# A nanobody against the toxin CcdB

Target, CcdB from Betaproteobacteria: MQYDVFDNPSPRTRDTYPYVLDIQSDLLRSLPTRMVAPLAATSLAASQLPSRLCPVIPINGRKLTLVPFEAAPLDKRFLKKSIANAKNRADDIVAAMDAVISGI

Starting nanobody: QVQLQESGGGLVQPGGSLRLSCAASGSFIGILDAGWYRQAPGKQREQVATIDILSRTDYADSVKGRFTISRDNAKNTVYLQMNSLKPEDTAVYYCNAYLLLGSGKEEESWGQGTQVTVSS

Computed backbone of the complex, before any changes:
């Protein structure tokens, strides 16, 4: 489902990027992949990038930084059970994706 | 069981190129992460390049701009393109991967290694 949050399936990068955020519309649910963007541990990303481009999103009490310019398609078979949903922050997420596209 | 098989090593002159391949075989859903490591005689094994499930890459400083890691998920194969080779790149190169098994468990595997020798 759009805005679902999953554990990062990558063992090597899980410490730096604990989760991935599904940003793909649910109208595209029949595709074998979901477009996901990483959620980073906030200590580094929050200090170096504009907050509109890389908003901080709380997930289960943990502050994480969205990195929208690293979004990529991910085969659904690697996505386990969703651990949260960030739909309450949809406006910030859409604005971040717009910033990637528009440069503002 | 999962096995990793390296190929593409050999003897090459300085400034030359080689392409290493690492093919994963066995019973698994797919490769999660992969990487190339190398060990020269008398030295510790070092990370050369890694690639994650989202195709994000990381390189050792000594190989940046010369080496490129890539993956072909349809072939369950990971590659290392090595350009502008130097004598310092002489080592045994090992493939490493984490694979997602049908059970949902992750399995780490290593290849047997392939020798790369850069000498005039």
């Amino acid at each position: 489902m759009q805005y679902d949050v999953f554990d990062n399936p990558s063992p090597r990068t899980r410490d730096t990027y604990p989760y991935v955020l599904d940003i793909q519309s649910d109208l595209l649910r029949s595709l074998p992949t979901r477009m996901v963007a990483p959620l980073a541990a906030t200590s580094l990303a929050a200090s170096q990038l504009p907050s509109r481009l890389c908003p901080v999103i709380p997930i289960n009490g943990r502050k994480l930084t969205l990195v929208p310019f690293e979004a990529a398609p991910l085969d659904k078979r690697f996505l386990k059970k969703s651990i949260a949903n960030a739909k309450n922050r949809a406006d910030d997420i859409v604005a971040a994706m717009d910033a990637v596209i528009s440069g503002i | 069981q999962v096995q990793l098989q390296e190929s593409g090593g050999g003897l090459v002159q300085p400034g030359g190129s080689l392409r290493l391949s690492c093919a994963a075989s066995g019973s698994f859903i797919g490769i999660l992460d992969a990487g190339w490591y190398r060990q020269a005689p008398g030295k510790q094994r070092e990370q050369v390049a890694t690639i994650d499930i989202l195709s994000r890459t990381d390189y050792a400083d000594s190989v940046k701009g010369r080496f490129t890691i890539s993956r072909d998920n349809a072939k369950n194969t990971v590659y290392l393109q090595m350009n502008s080779l130097k004598p310092e790149d002489t080592a045994v190169y090992y493939c490493n991967a984490y694979l997602l098994l049908g059970s949902g468990k992750e399995e780490e595997s290593w290849g047997q290694g392939t020798q790369v020798t850069v000498s005039s």

The site spans the target's N8–R14 stretch, strand residues including V20, V36, A72 and L74, and nearby E70, R77, F78 and K80. Both chains are numbered sequentially, without antibody conventions, and every substitution is in the binder. All structures and outcomes here are computed, and no binding has been measured.

## D33Q and E106W

What happens when D33Q and E106W remove two acids? The predicted loss is large. In CDR1, D33 hydrogen-bonds to the target's S10 and R12 backbone, while E106 in CDR3 forms a salt bridge with its R14. The new design cannot be placed reliably, so contacts cannot apportion the loss.

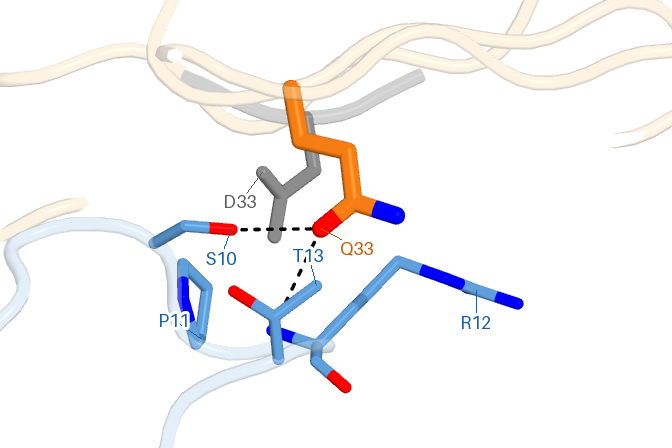
D33Q beside the target's S10–T13, with old side chains gray, new ones orange and target residues blue. Only one of the repeated predictions is pictured each time, with dashes for its possible hydrogen bonds; the description keeps to bonds found in a majority of the models.

## I53V, R56K and G102R

How does the starting design take I53V, R56K and G102R? They bring a predicted gain and are carried forward. In CDR2, the smaller V53 still lies against the target's P9, S10, L74 and F78, and K56 preserves the salt bridge to its E70. R102 finds no lasting partner. Binder I29 newly touches the target's F78, but such small changes leave the gain largely unexplained.

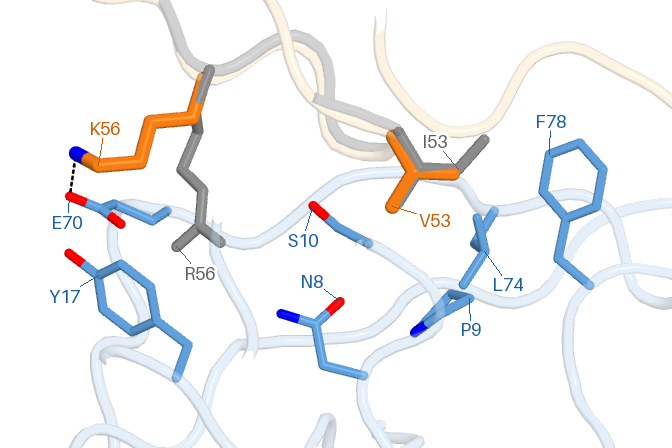
I53V and R56K with the target's P9, Y17, E70, L74 and F78.

## F28I and L100D

What do F28I and L100D do? They are predicted to stabilize the complex, and both stay. Position 28 makes no persistent contact either way. In CDR3, D100 retains the leucine's contact with the target's F78 and adds a salt bridge to its K80. That pairing may outweigh the binder's lost contacts from Y37 to R12 and D52 to T13.

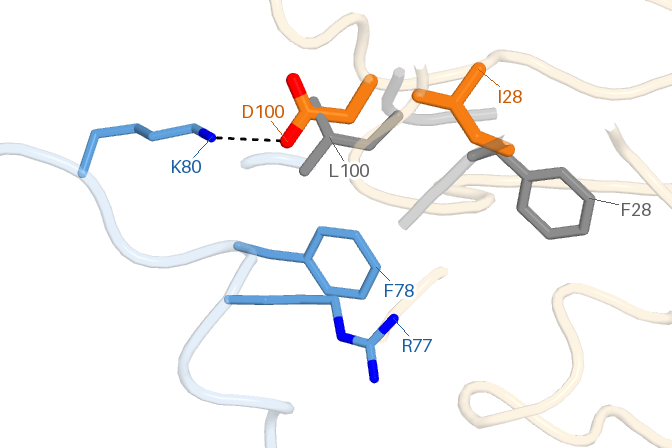
L100D and F28I with the target's R77, F78 and K80.

## D52T and L54F

How does CDR2 respond to D52T and L54F? A predicted gain makes this the best design so far. Position 52 only grazes the target, before and after. Where L54 met the target's A72 and L74, F54 also reaches N8, P9, S10, V20 and V36. The ring plausibly fills this largely nonpolar pocket better, though it is not tested alone.

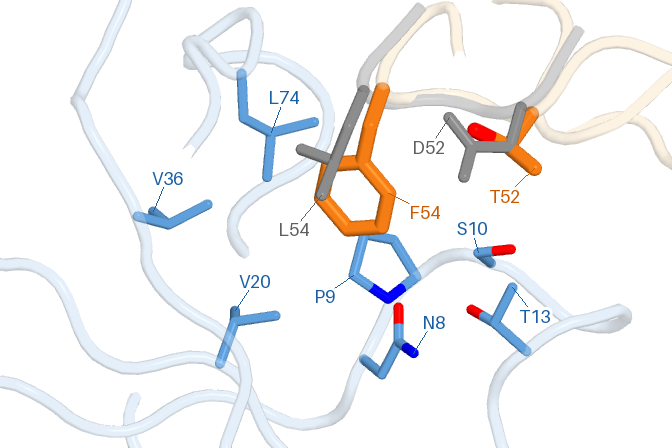
L54F and D52T with the target's N8–S10, V20, V36 and L74.

## I29K and D33S

Can CDR1 accommodate I29K and D33S? A large loss is predicted. K29 keeps the backbone hydrogen bond to the target's R77 but loses the isoleucine's packing there. S33, shorter and uncharged, gives up the hydrogen bonds to the target's S10 and R12, and binder T50 and F54 also lose contacts.

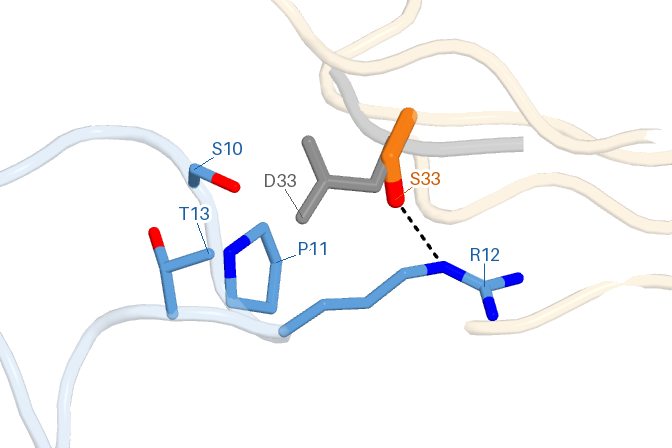
D33S beside the target's S10–T13.

## G30K, L32F and D33Y

What if G30K, L32F and D33Y enlarge CDR1? They are predicted to destabilize the complex greatly, and no dependable binding geometry emerges. Previously, G30 brushed the target's F78, L32 rested against its P11 and F78, and D33 bonded to its S10 and R12. Crowding is possible, but there are no new contacts to check.

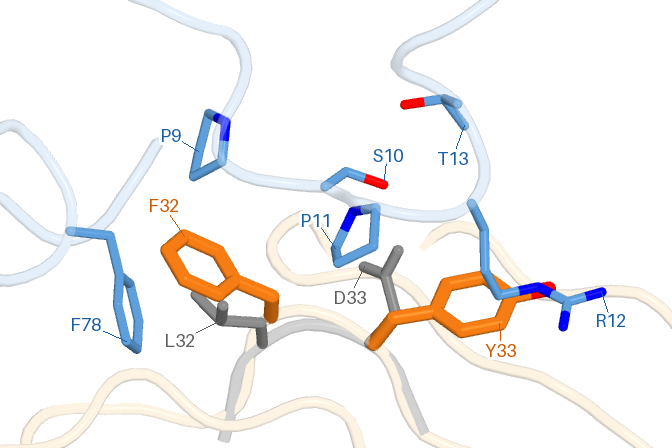
D33Y and L32F, laid onto the earlier design's pose, with the target's P9–T13 and F78.

## V53I and Y98R

Where do V53I and Y98R lead? To a predicted loss. I53 touches the same target residues as valine. In CDR3, R98 retains the tyrosine's contact with the target's P11 but brings positive charge close to its R14, so repulsion is a reasonable suspect.

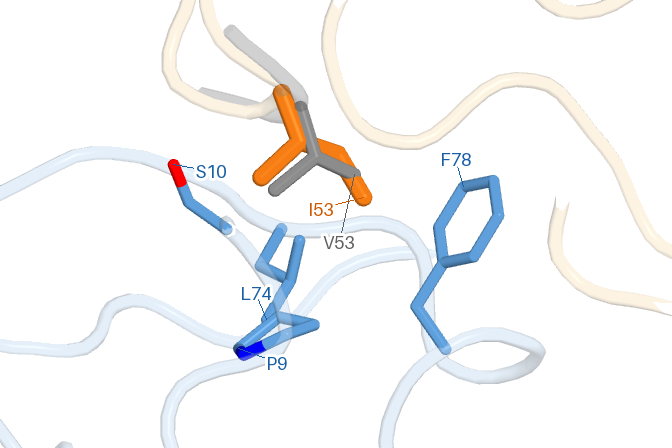
V53I with the target's P9, S10, L74 and F78.

## I29G, D33E and T50S

How do I29G, D33E and T50S fare? The complex is predicted to be much less stable. G29 and S50 only skim their former partners, the target's R77 and R12. E33 keeps the hydrogen bond to the target's S10 and forms a salt bridge with R12, but loses the bond to R12's backbone. Preserving the charge does not rescue this combination.

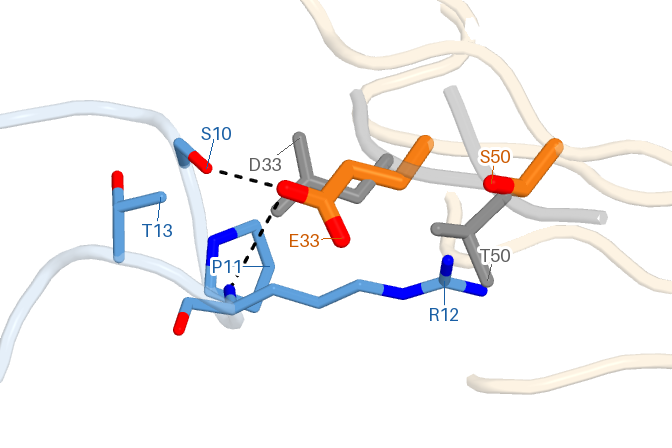
D33E and T50S beside the target's S10–T13.

## G30L, L32R and V53I

What comes of G30L, L32R and V53I? The result is a large predicted loss. L30 gains contact with the target's R77 and F78, R32 hydrogen-bonds to its P9 backbone, and I53 keeps valine's partners. However, R32 approaches the target's positive R14, and binder I29 loses its hold on R77. These costs may exceed the value of the new contacts.

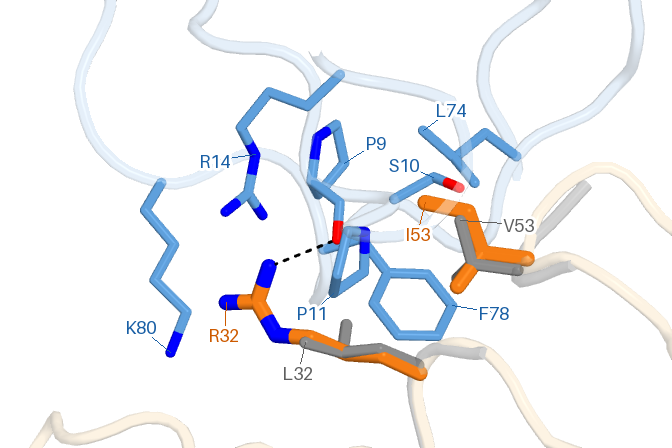
V53I and L32R with the target's P9–P11, R14, L74 and F78.

## L32K and V53W

Does the interface have room for L32K and V53W? They are predicted to destabilize it severely. K32 trades the target's P11 and F78 for P9, and sits near its like-charged R14. W53 hydrogen-bonds to the target's N8 and reaches V36 but leaves F78. Binder F54 loses N8, S10 and V36, suggesting that the two rings compete for space.

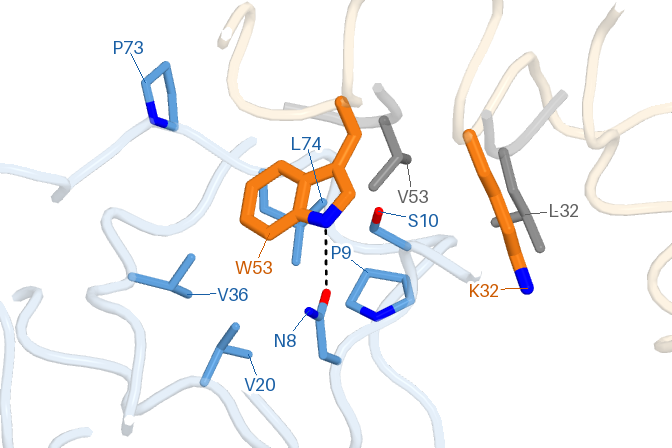
V53W and L32K with the target's N8–S10, V20, V36 and L74.

## L32I, D33N and Y98F

What about the conservative substitutions L32I, D33N and Y98F? Together they give a large predicted loss. I32 only brushes the target's P11 and F78, N33 loses the hydrogen bonds to its S10 and R12, and F98 no longer holds its P11. Asparagine resembles aspartate in size, but its neutral amide may be a poorer hydrogen-bond acceptor here.

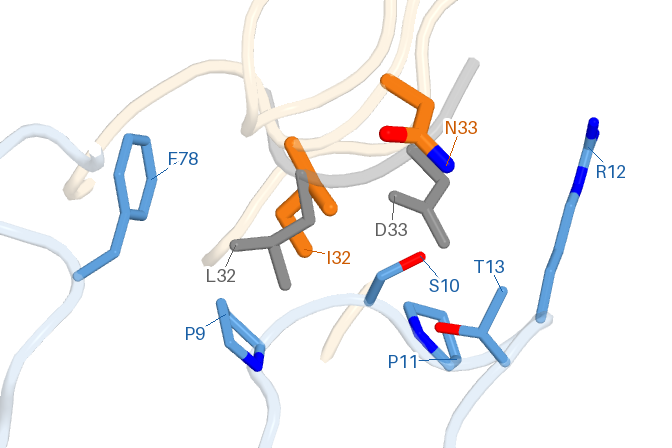
D33N and L32I with the target's P9–T13 and F78.

## I29T, K56Y and D100G

What follows from I29T, K56Y and D100G? They are predicted to destabilize the complex. T29 keeps only the backbone hydrogen bond to the target's R77. Y56 exchanges the salt bridge to the target's E70 for a bond to its backbone, and G100 loses its F78 and K80. Any of these could contribute.

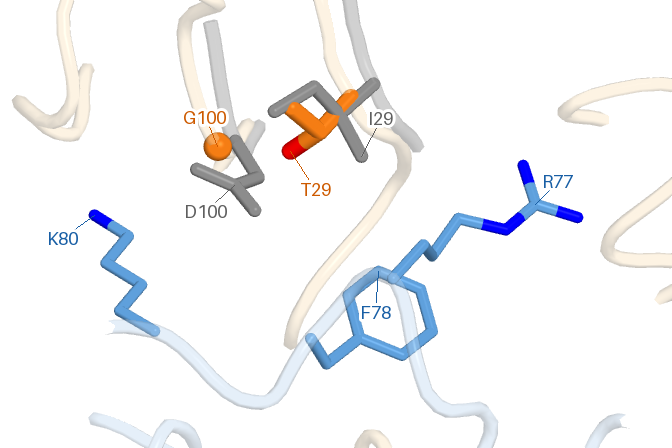
I29T and D100G with the target's R77, F78 and K80.

## E106V, E107L and E108D

How does CDR3 handle E106V, E107L and E108D? Predicted stability is about the same, and the substitutions are not kept. V106 loses the salt bridge to the target's R14 and merely grazes its P11. Positions 107 and 108 have no regular partners before or after. The bridge appears dispensable here.

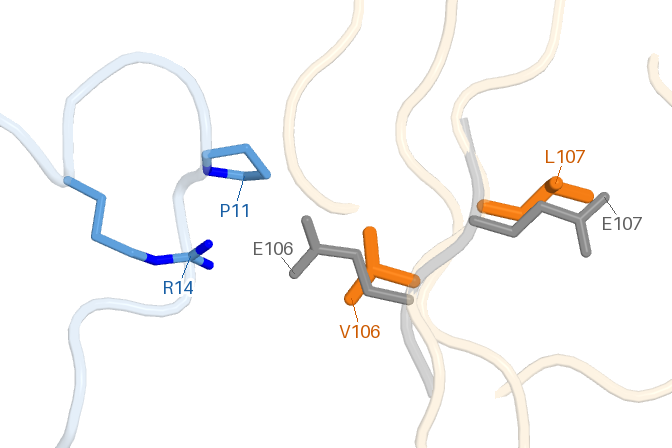
E106V and E107L with the target's P11 and R14.

## D33I and F54L

What is the effect of D33I and F54L? A steep loss is predicted. I33 still touches the target's P11 and R12, but its hydrocarbon side chain cannot replace aspartate's hydrogen bonds. L54 retains only A72 and L74 of the target pocket. Polar bonding and nonpolar packing diminish together.

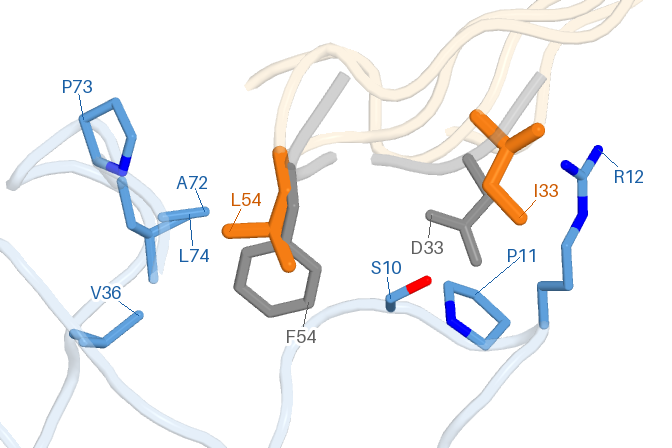
F54L and D33I with the target's S10–R12, V36, A72 and L74.

## E106V and E108D

What do E106V and E108D do with E107 left in place? Neither a gain nor a loss is predicted, and the best design so far stands. The salt bridge to the target's R14 disappears again, and position 108 stays out of contact. This suggests that E107L was not masking a cost earlier.

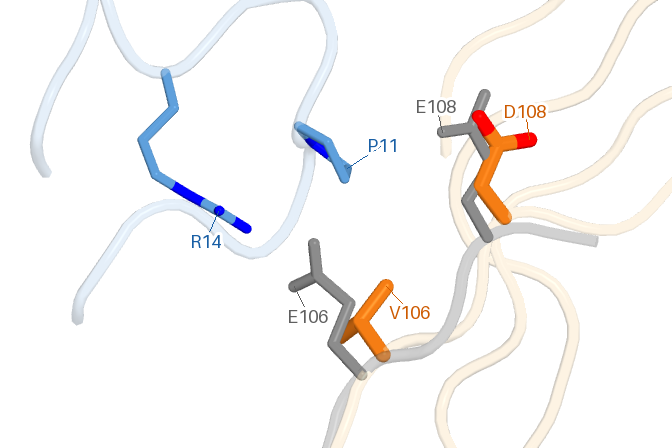
E106V and E108D with the target's P11 and R14.

## F54L, Y98D and D100L

How do F54L, Y98D and D100L add up? They leave predicted stability roughly unchanged and are not adopted. L54 again covers less of the pocket, and L100 loses the salt bridge to the target's K80. Meanwhile D98 keeps the target's P11 and gains a salt bridge with its R12, which may compensate. Neither F54 nor D100 is therefore indispensable in the model.

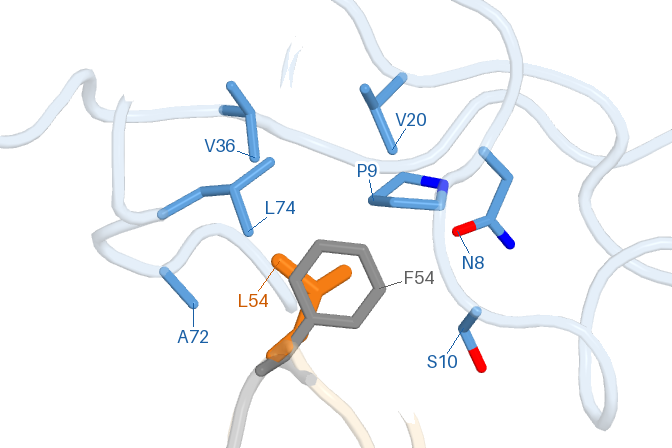
F54L with the target's N8–S10, V20, V36, A72 and L74.

## I29E and L32I

What happens with I29E and L32I? The pair brings a predicted loss. E29 keeps the backbone bond to the target's R77 but loses the packing and forms no salt bridge. I32 holds the target's F78 while shifting from P11 to P9, and binder D33 also loses P11. Isoleucine's earlier branching may fit less well here.

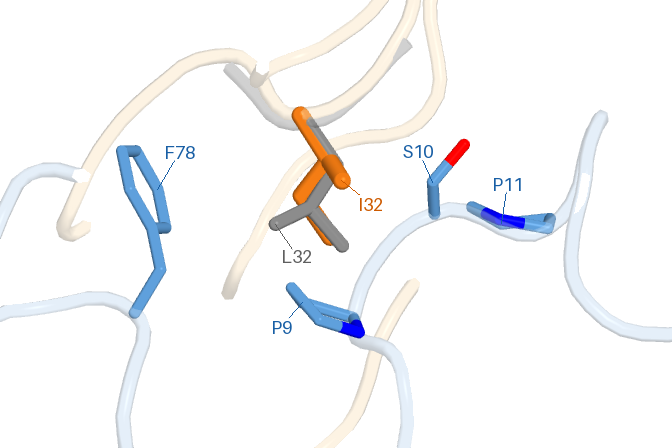
L32I with the target's P9–P11 and F78.

## G30S, T50Q and D100I

Where do G30S, T50Q and D100I leave the complex? It is predicted to be destabilized. S30 grazes the target's F78 as glycine did, and Q50 turns packing against its R12 into a hydrogen bond. That apparently cannot offset I100 losing the target's F78 and the K80 salt bridge, and binder I29 losing R77.

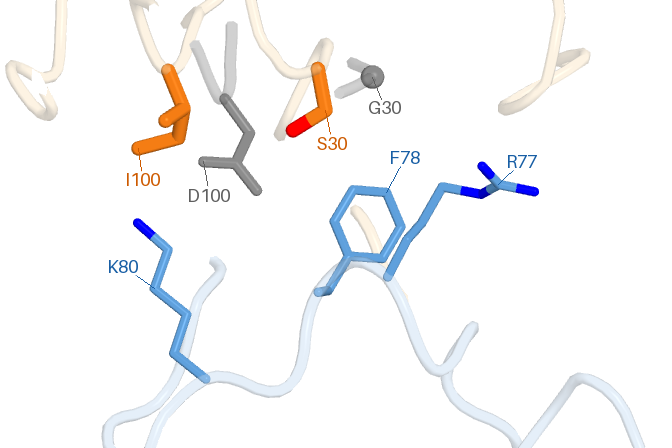
D100I and G30S with the target's R77, F78 and K80.

## What this target wants from a binder

The best design overall carries F28I, D52T, I53V, L54F, R56K, L100D and G102R, with a large predicted gain over the start and a confidently modelled interface.

Its sequence: QVQLQESGGGLVQPGGSLRLSCAASGSIIGILDAGWYRQAPGKQREQVATITVFSKTDYADSVKGRFTISRDNAKNTVYLQMNSLKPEDTAVYYCNAYLDLRSGKEEESWGQGTQVTVSS

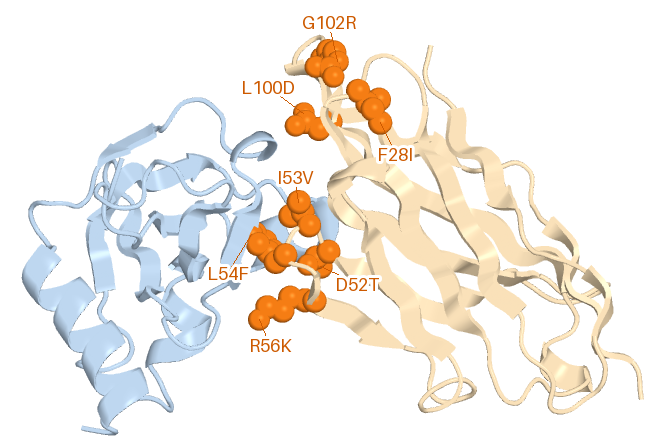
The whole final complex, with the target pale blue, the binder pale orange and side chains that differ from the start as orange spheres.

The predictions favor aspartate at binder position 33, hydrogen-bonded to the target's S10 and R12 backbone. Every design replacing it suffers a large predicted loss, although each carries other substitutions. They also favor nonpolar I29 against the target's R77, and L32 against its P11 and F78.

In CDR2, they favor a compact V53 beside an aromatic F54 that reaches the target's V20, V36, A72 and L74, with a positive residue at 56 facing its E70. In CDR3, they favor an acid at 100 for the target's K80, and tyrosine or possibly aspartate at 98. Binder positions 106–108 appear tolerant.

The predictions argue against positive charge at binder positions 32 or 98, near the target's R14, and against bulky rings at 33 or 53. Because substitutions arrive in groups, these preferences remain inferences.